The target is a bacterial DNA-binding protein, or possibly one domain of it. The site combines a helical surface, which carries both acidic and hydrophobic side chains, with a long adjoining loop.

Target sequence: MQVTVDAICKEFDIRPEEVFAFMDEQNIQLGGDFMHDIAIDLPDFRKFVEFRRRMLREQISRAETDLEQLDSRARAFLEQQKNSRFQDFE

The starting binder is a helical miniprotein of 89 residues: LKQIEEALRILRRGNPSRAEVLKIYNLLYHAMVDLEERVARGSPRAAEIAAEVYEVAPIAKTVINEPLSPERRRELLEEILYRLERAVS

All structures and binding changes here are computational predictions, and none has been confirmed by measurement.

At the start, binder helix 2 lies across target Phe20 and reaches the loop, with binder Arg18 and Lys23 forming salt bridges to target Asp24 and Glu17. Binder helix 3 meets the loop between target Gln29 and Met35. Every substitution is in the binder, and each design is compared with the baseline, the best design up to that point.

Y25G+N65W — call: predicted far worse. Binder Tyr25 packs against target Leu30, His36 and Ile38, while binder Asn65 hydrogen-bonds to target Gln29 and the Leu30 backbone. Glycine removes the ring and tends to loosen a helix, and tryptophan puts bulk in place of a small amide. Either may explain why the variant has no reliable docked structure.

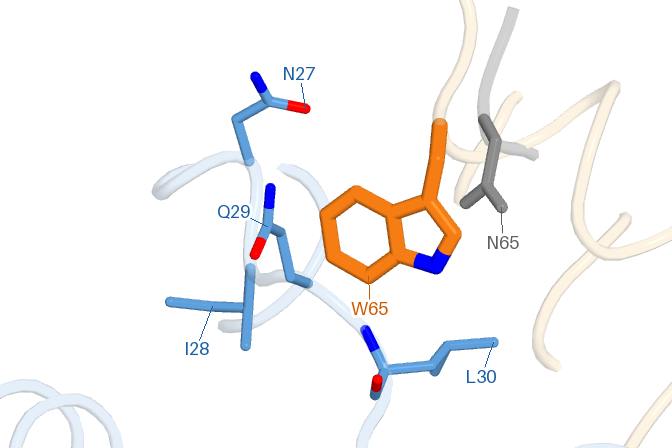
N65W near target Gln29 and Leu30, with the old side chain in gray, the new one in orange and target residues in blue. Each close-up shows one of several predicted models, with close polar atoms joined by dashes; the text counts only contacts that most of the models share.

On the matter of R18Y+Y29R, predicted binding is essentially unaffected. Binder Tyr18 keeps a hydrogen bond to the target Ile28 backbone but gives up the salt bridge to target Asp24. Binder Arg29 gains salt bridges to target Asp6 and Asp37, and several binder residues now touch target Phe34. The gains and losses may cancel, and the starting design remains the baseline.

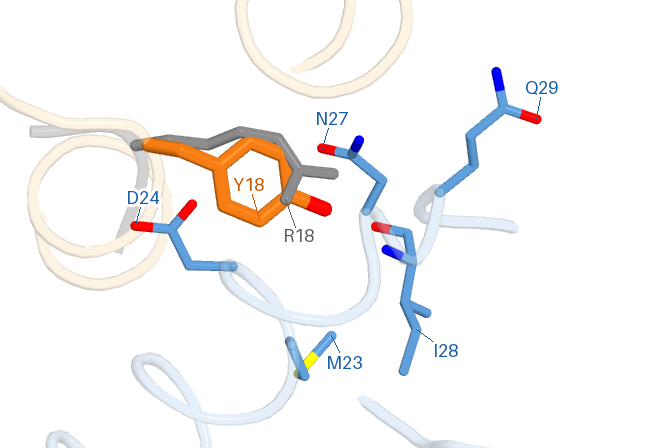
R18Y beside target Met23, Asp24 and Ile28.

Once Y29Q+K61Q is introduced, the modelled interaction strengthens. Where binder Tyr29 lay against target Met35, His36 and Asp37, glutamine hydrogen-bonds to the backbone of target Phe34 and His36. Binder Gln61 bonds to the backbone of target Leu30 and Gly32, rather than Gly31 and Gly32. Target Phe34 gains packing from binder Tyr25, Leu28 and Gln29, and a backbone bond from Tyr25. Amides, which both donate and accept hydrogen bonds, plausibly suit this exposed backbone. The pair becomes the baseline.

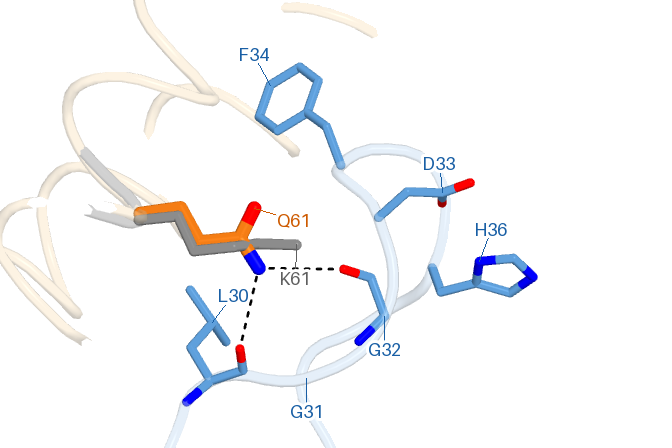
K61Q beside target Leu30, Gly31 and Gly32.

The model says A19S+A57E greatly weakens the interface, leaving no dependable binding mode. In the baseline, binder Ala19 touches target Phe20 and binder Ala57 touches target Phe34. Both substitutions put polar groups against aromatic rings, and burying the charged glutamate is probably the costlier one.

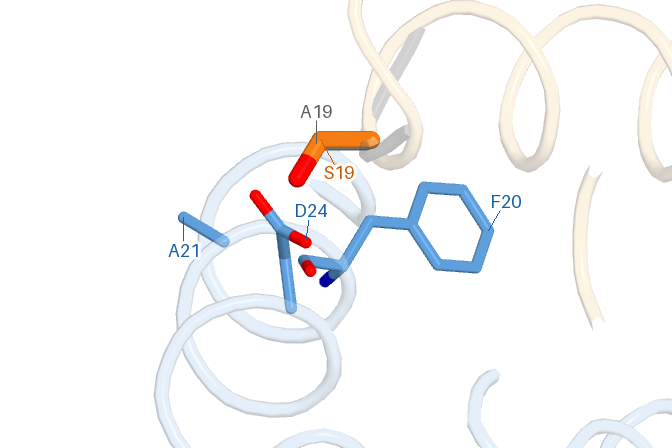
A19S laid onto the earlier design's pose, near target Phe20, Ala21 and Asp24.

A19F+N65T — call: predicted far worse. Phenylalanine greatly enlarges the binder side chain facing target Phe20, and threonine may be too short to reproduce binder Asn65's bond to the target Leu30 backbone. The prediction cannot place this variant with confidence, so its contacts offer no way to divide the blame.

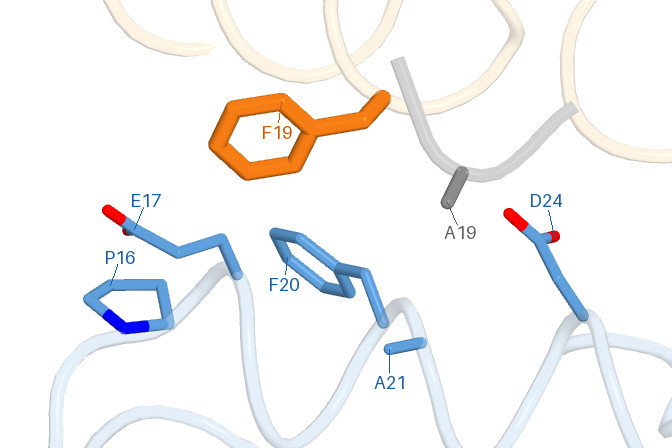
A19F near target Glu17, Phe20 and Asp24.

With K23H+Q29Y, predicted binding suffers. Binder His23 still touches target Glu17 and Phe20 but loses the salt bridge. Binder Tyr29 returns to target Met35, His36 and Asp37 without glutamine's backbone bonds, and binder Leu28 and Met32 lose contact with target Phe34. A looser hold on the loop and the missing charge pair probably both matter.

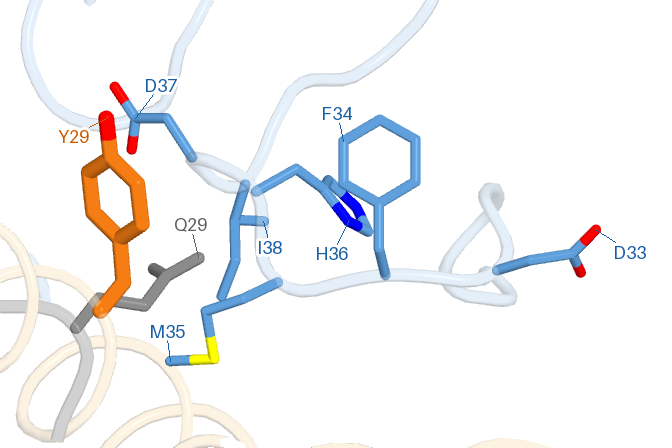
Q29Y beside target Phe34, Met35, His36 and Asp37.

Once Y25R+L28E is introduced, the computed interaction weakens sharply, and no trustworthy complex emerges. Binder Tyr25 and Leu28 both pack on target Phe34 in the baseline, with Tyr25 also covering target Leu30 and Ile38. Two charged side chains are likely a poor match for this greasy patch.

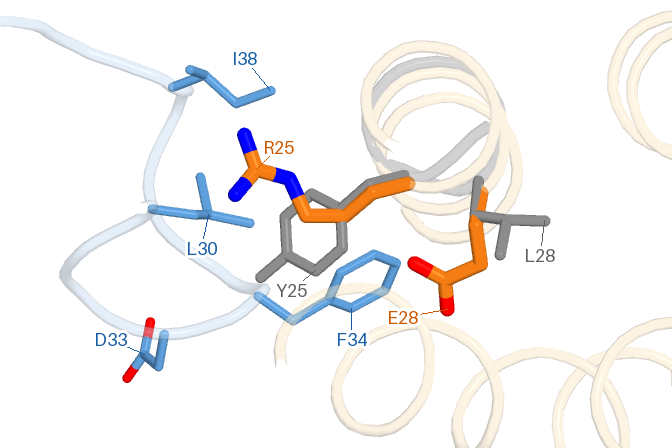
Y25R+L28E laid onto the earlier design's pose, near target Leu30, Phe34 and Ile38.

The model says Y25N+M32W weakens the interface severely. Binder Asn25 hardly reaches target Leu30, Phe34 and Ile38, all of which tyrosine packed against. Binder Trp32 keeps methionine's contact with target Phe34 and adds target Met35. The space vacated by the tyrosine ring is the likelier cause.

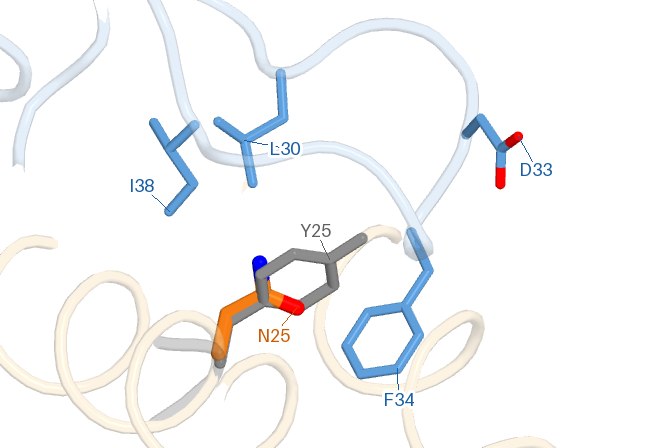
Y25N facing target Leu30, Phe34 and Ile38.

L22D+K23S — call: predicted far worse, with no convincing docked arrangement. Binder Leu22 sits among target Phe20, Met23 and Leu30, where aspartate would shed its water without finding a countercharge. Serine also removes binder Lys23's salt bridge to target Glu17, so both hydrophobic and electrostatic support probably go at once.

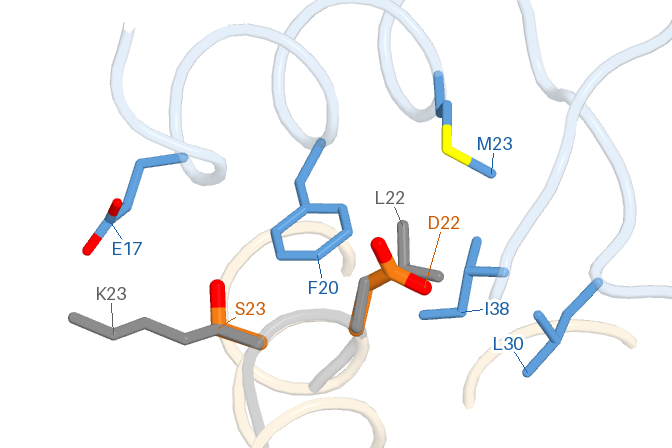
L22D+K23S laid onto the earlier design's pose, near target Glu17, Phe20, Met23 and Leu30.

On the matter of Y25R+L28Y, predicted binding suffers badly. Binder Arg25 still reaches target Leu30, Phe34 and Ile38, but its backbone bonds go to target Asp33 and His36 instead of Phe34. Binder Tyr28 touches target Phe34 as leucine did, while binder Gln29 and Tyr54 lose that residue. A flexible, charged chain apparently cannot stand in for the ring, though Tyr28 may also disturb the fit.

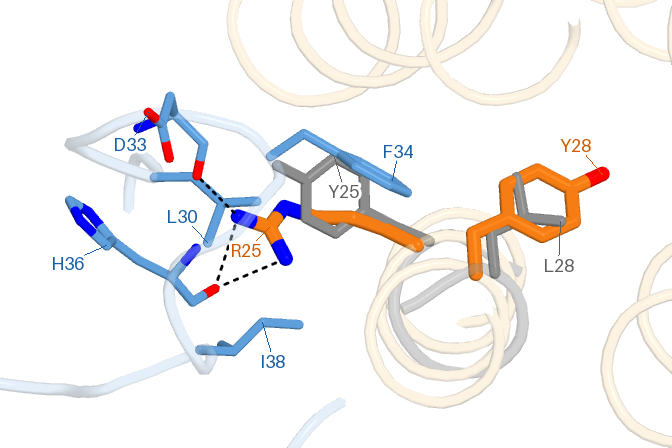
Y25R+L28Y beside target Leu30, Asp33, Phe34 and His36.

Once N26P+A57D is introduced, the predicted interaction weakens drastically and the binder has no well-defined placement. Binder Asn26 packs on target Phe20 and Ile38 from the middle of helix 2, which proline would probably kink. Aspartate at binder position 57 also sets a negative charge against target Phe34, as glutamate did earlier.

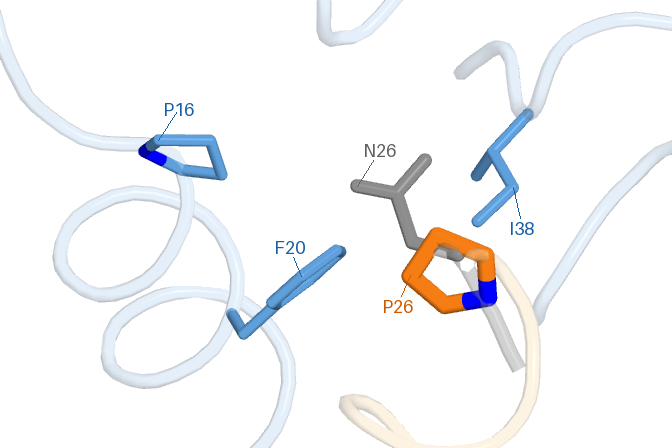
N26P near target Pro16, Phe20 and Ile38.

The model says K23I+Q29H weakens the interface. Binder Ile23 keeps its packing but cannot form a salt bridge with target Glu17. Binder His29 retains the bond to the target Phe34 backbone and trades the one to target His36 for one to target Asp37. Binder Tyr25 loses its own backbone bond, suggesting that histidine's broader contacts come with a less favorable loop fit.

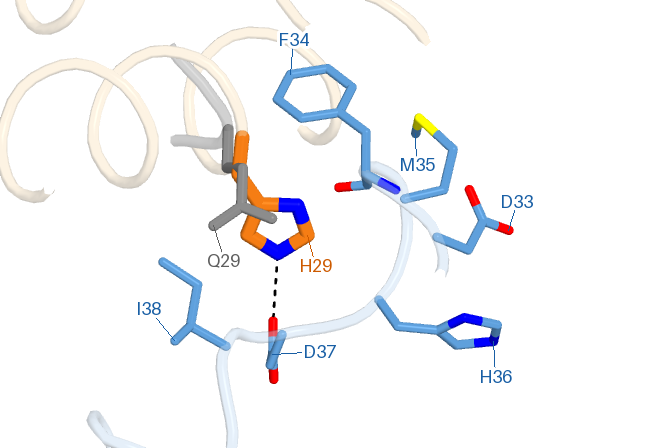
Q29H beside target Phe34, His36 and Asp37.

H30D+M32V — call: predicted far worse, with the docking left uncertain. Binder His30 only grazes target Asp6, but an aspartate there could repel it. Valine is shorter than binder Met32, may not reach target Phe34, and is less comfortable in a helix.

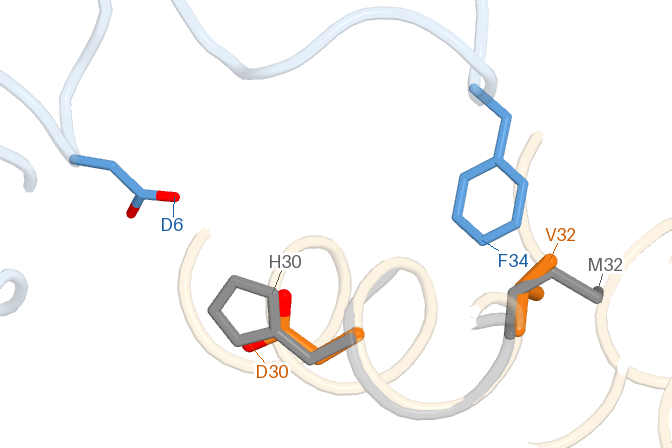
H30D+M32V laid onto the earlier design's pose, near target Asp6 and Phe34.

With A19F+Q61N, predicted binding declines. Binder Phe19 spreads from target Phe20 onto Glu17, Ala21 and Asp24, while neighboring binder Arg18 loses packing on target Asp24 and a bond to the target Met23 backbone, perhaps through crowding. The shorter binder Asn61 bonds to the target Gly31 backbone and gives up glutamine's contacts with target Leu30 and Gly32. Since Phe19 can dock here, Thr65 probably contributed to the larger loss with A19F+N65T.

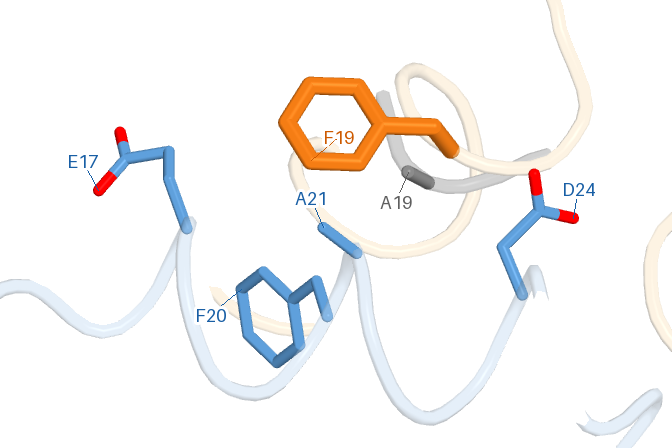
A19F beside target Glu17, Phe20, Ala21 and Asp24.

Once Q29Y+E36L is introduced, the modelled interaction weakens. Binder position 36 has little contact with target Met35 as either glutamate or leucine. Binder Tyr29 packs along target Phe34 through Asp37 but again lacks glutamine's two backbone bonds, and binder Tyr25 loses its bond too. With so little changing at position 36, this points to glutamine as the better partner for the loop.

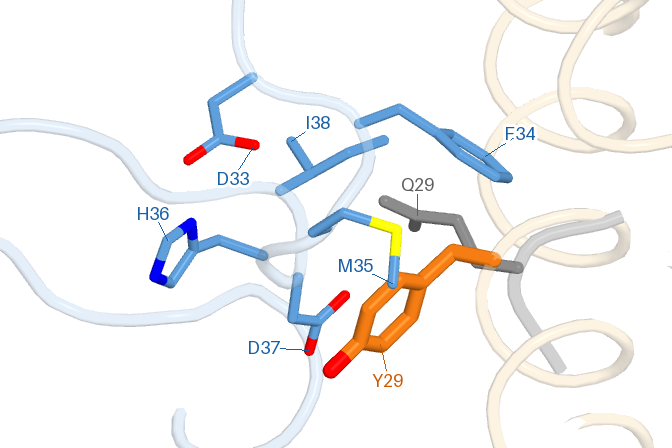
Q29Y beside target Phe34, Met35, His36 and Asp37.

The model says M32H+Y54F strengthens the interface. Binder His32 keeps methionine's contact with target Phe34 and adds target Met35. Binder Phe54 touches both, as tyrosine did, and binder Gln61 loses its bond to the target Gly32 backbone. Dropping a hydroxyl beside two nonpolar side chains may help, as may the added ring, but their effects cannot be separated. Both substitutions enter the baseline.

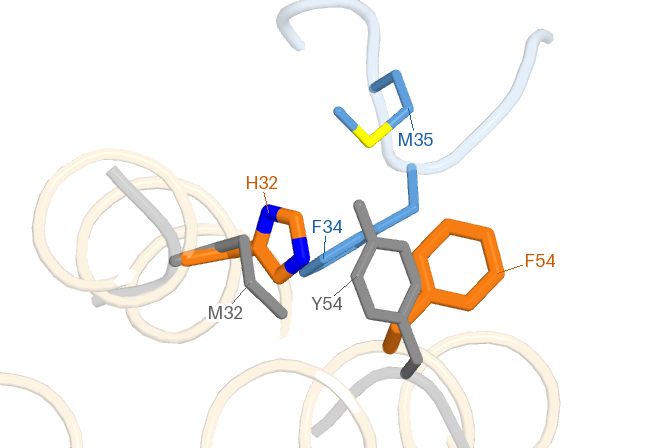
M32H+Y54F beside target Phe34 and Met35.

N26W+Q61K — call: predicted better. Binder Trp26 keeps asparagine's contacts with target Phe20 and Ile38, extends to target Pro16 and Asp6, and hydrogen-bonds to Asp6. An indole seems well suited to this hydrophobic patch with an acid at its edge. The restored binder Lys61 still packs on target Leu30 and bonds to the backbone of target Gly32 instead of Leu30. Both are carried forward as the new baseline.

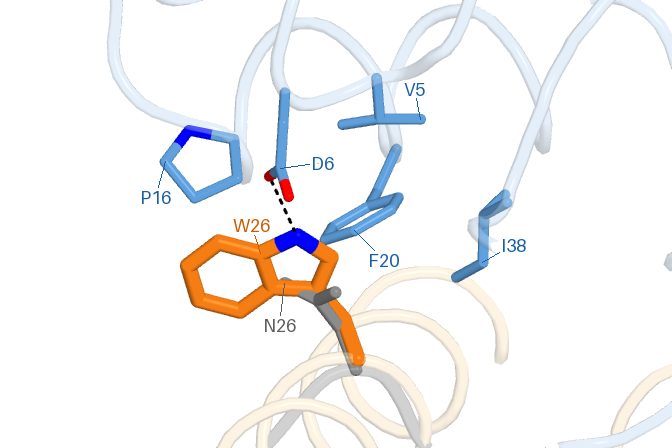
N26W among target Asp6, Pro16, Phe20 and Ile38.

On the matter of W26L+I64F, predicted binding suffers greatly. Binder Leu26 still touches target Pro16, Phe20 and Ile38 but loses both packing and hydrogen bonding with target Asp6. Binder Phe64 meets target Leu30 as isoleucine did, while binder Arg18 loses its bond to the target Ile28 backbone. The missing indole and crowding by the larger Phe64 could both contribute.

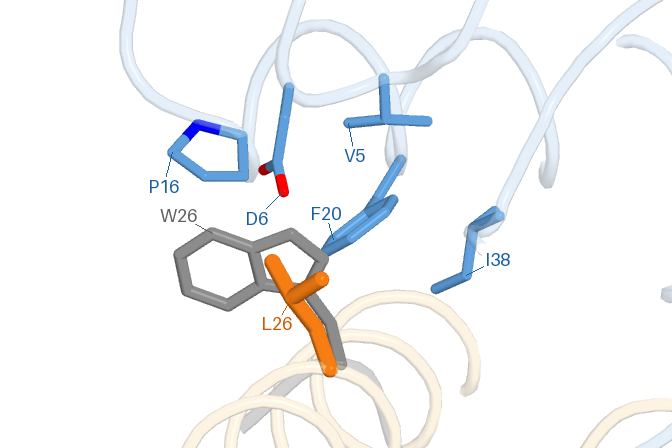
W26L among target Asp6, Pro16, Phe20 and Ile38.

Once K23R+N65F is introduced, the computed interaction weakens considerably. Binder Arg23 preserves the salt bridge to target Glu17 but lies near the like-charged target Arg15. Binder Phe65 packs on target Gln29 and Leu30 without asparagine's backbone bond, and binder Arg18 and Gln29 lose backbone bonds as well. Earlier baselines tolerated Lys23 near target Arg15, so position 65 is the likelier cause.

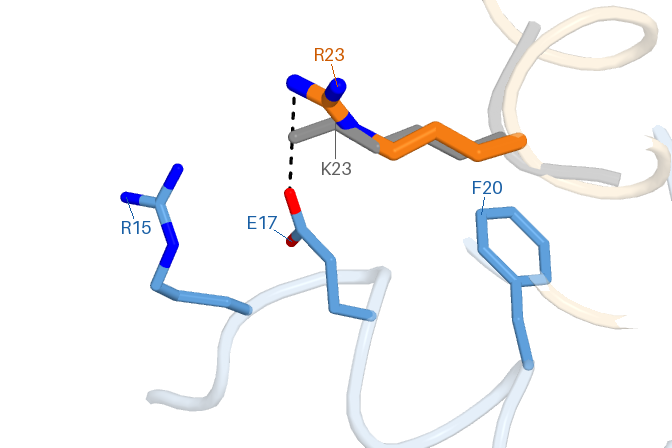
K23R near target Arg15, Glu17 and Phe20.

The best design overall carries N26W+Y29Q+M32H+Y54F, with position 61 back at its original lysine. Its interface is modelled with confidence, and it is predicted to bind far better than the starting design.

Final sequence: LKQIEEALRILRRGNPSRAEVLKIYWLLQHAHVDLEERVARGSPRAAEIAAEVFEVAPIAKTVINEPLSPERRRELLEEILYRLERAVS

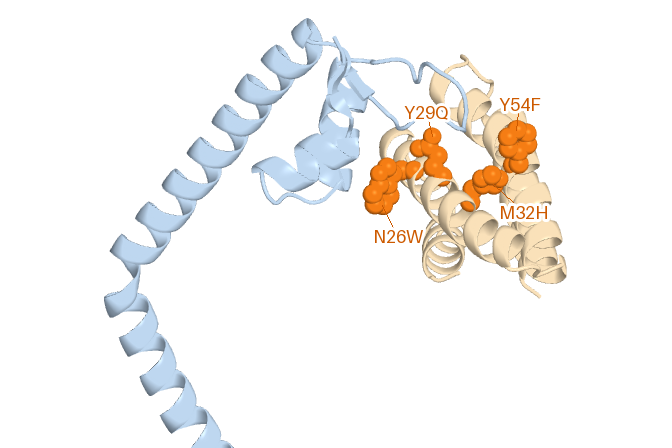
The whole final complex, with the target in pale blue, the binder in pale orange and side chains that differ from the start as orange spheres.

Because the substitutions come in pairs, preferences at single positions are inferences. The predictions favor a hydrophobic center, with binder Leu22 against target Phe20, Met23 and Leu30, and binder Tyr25 across target Leu30, Phe34 and Ile38. Beside these, binder Trp26 offers a broad ring and a hydrogen-bond donor for target Asp6. Target Phe34 is best surrounded by uncharged side chains, here binder Leu28, His32, Val53, Phe54 and the small Ala57.

Along the target loop, the predictions favor side chains that hydrogen-bond to backbone: binder Gln29, Asn65, and lysine or glutamine at position 61. At the rim, they favor binder Arg18 and Lys23 opposite target Asp24 and Glu17, with a compact Ala19 between them. They argue against acids at binder positions 22, 28, 30 and 57, against shrinking or charging Tyr25, against proline within helix 2, and against exchanging the amides at positions 29 and 65 for aromatic rings.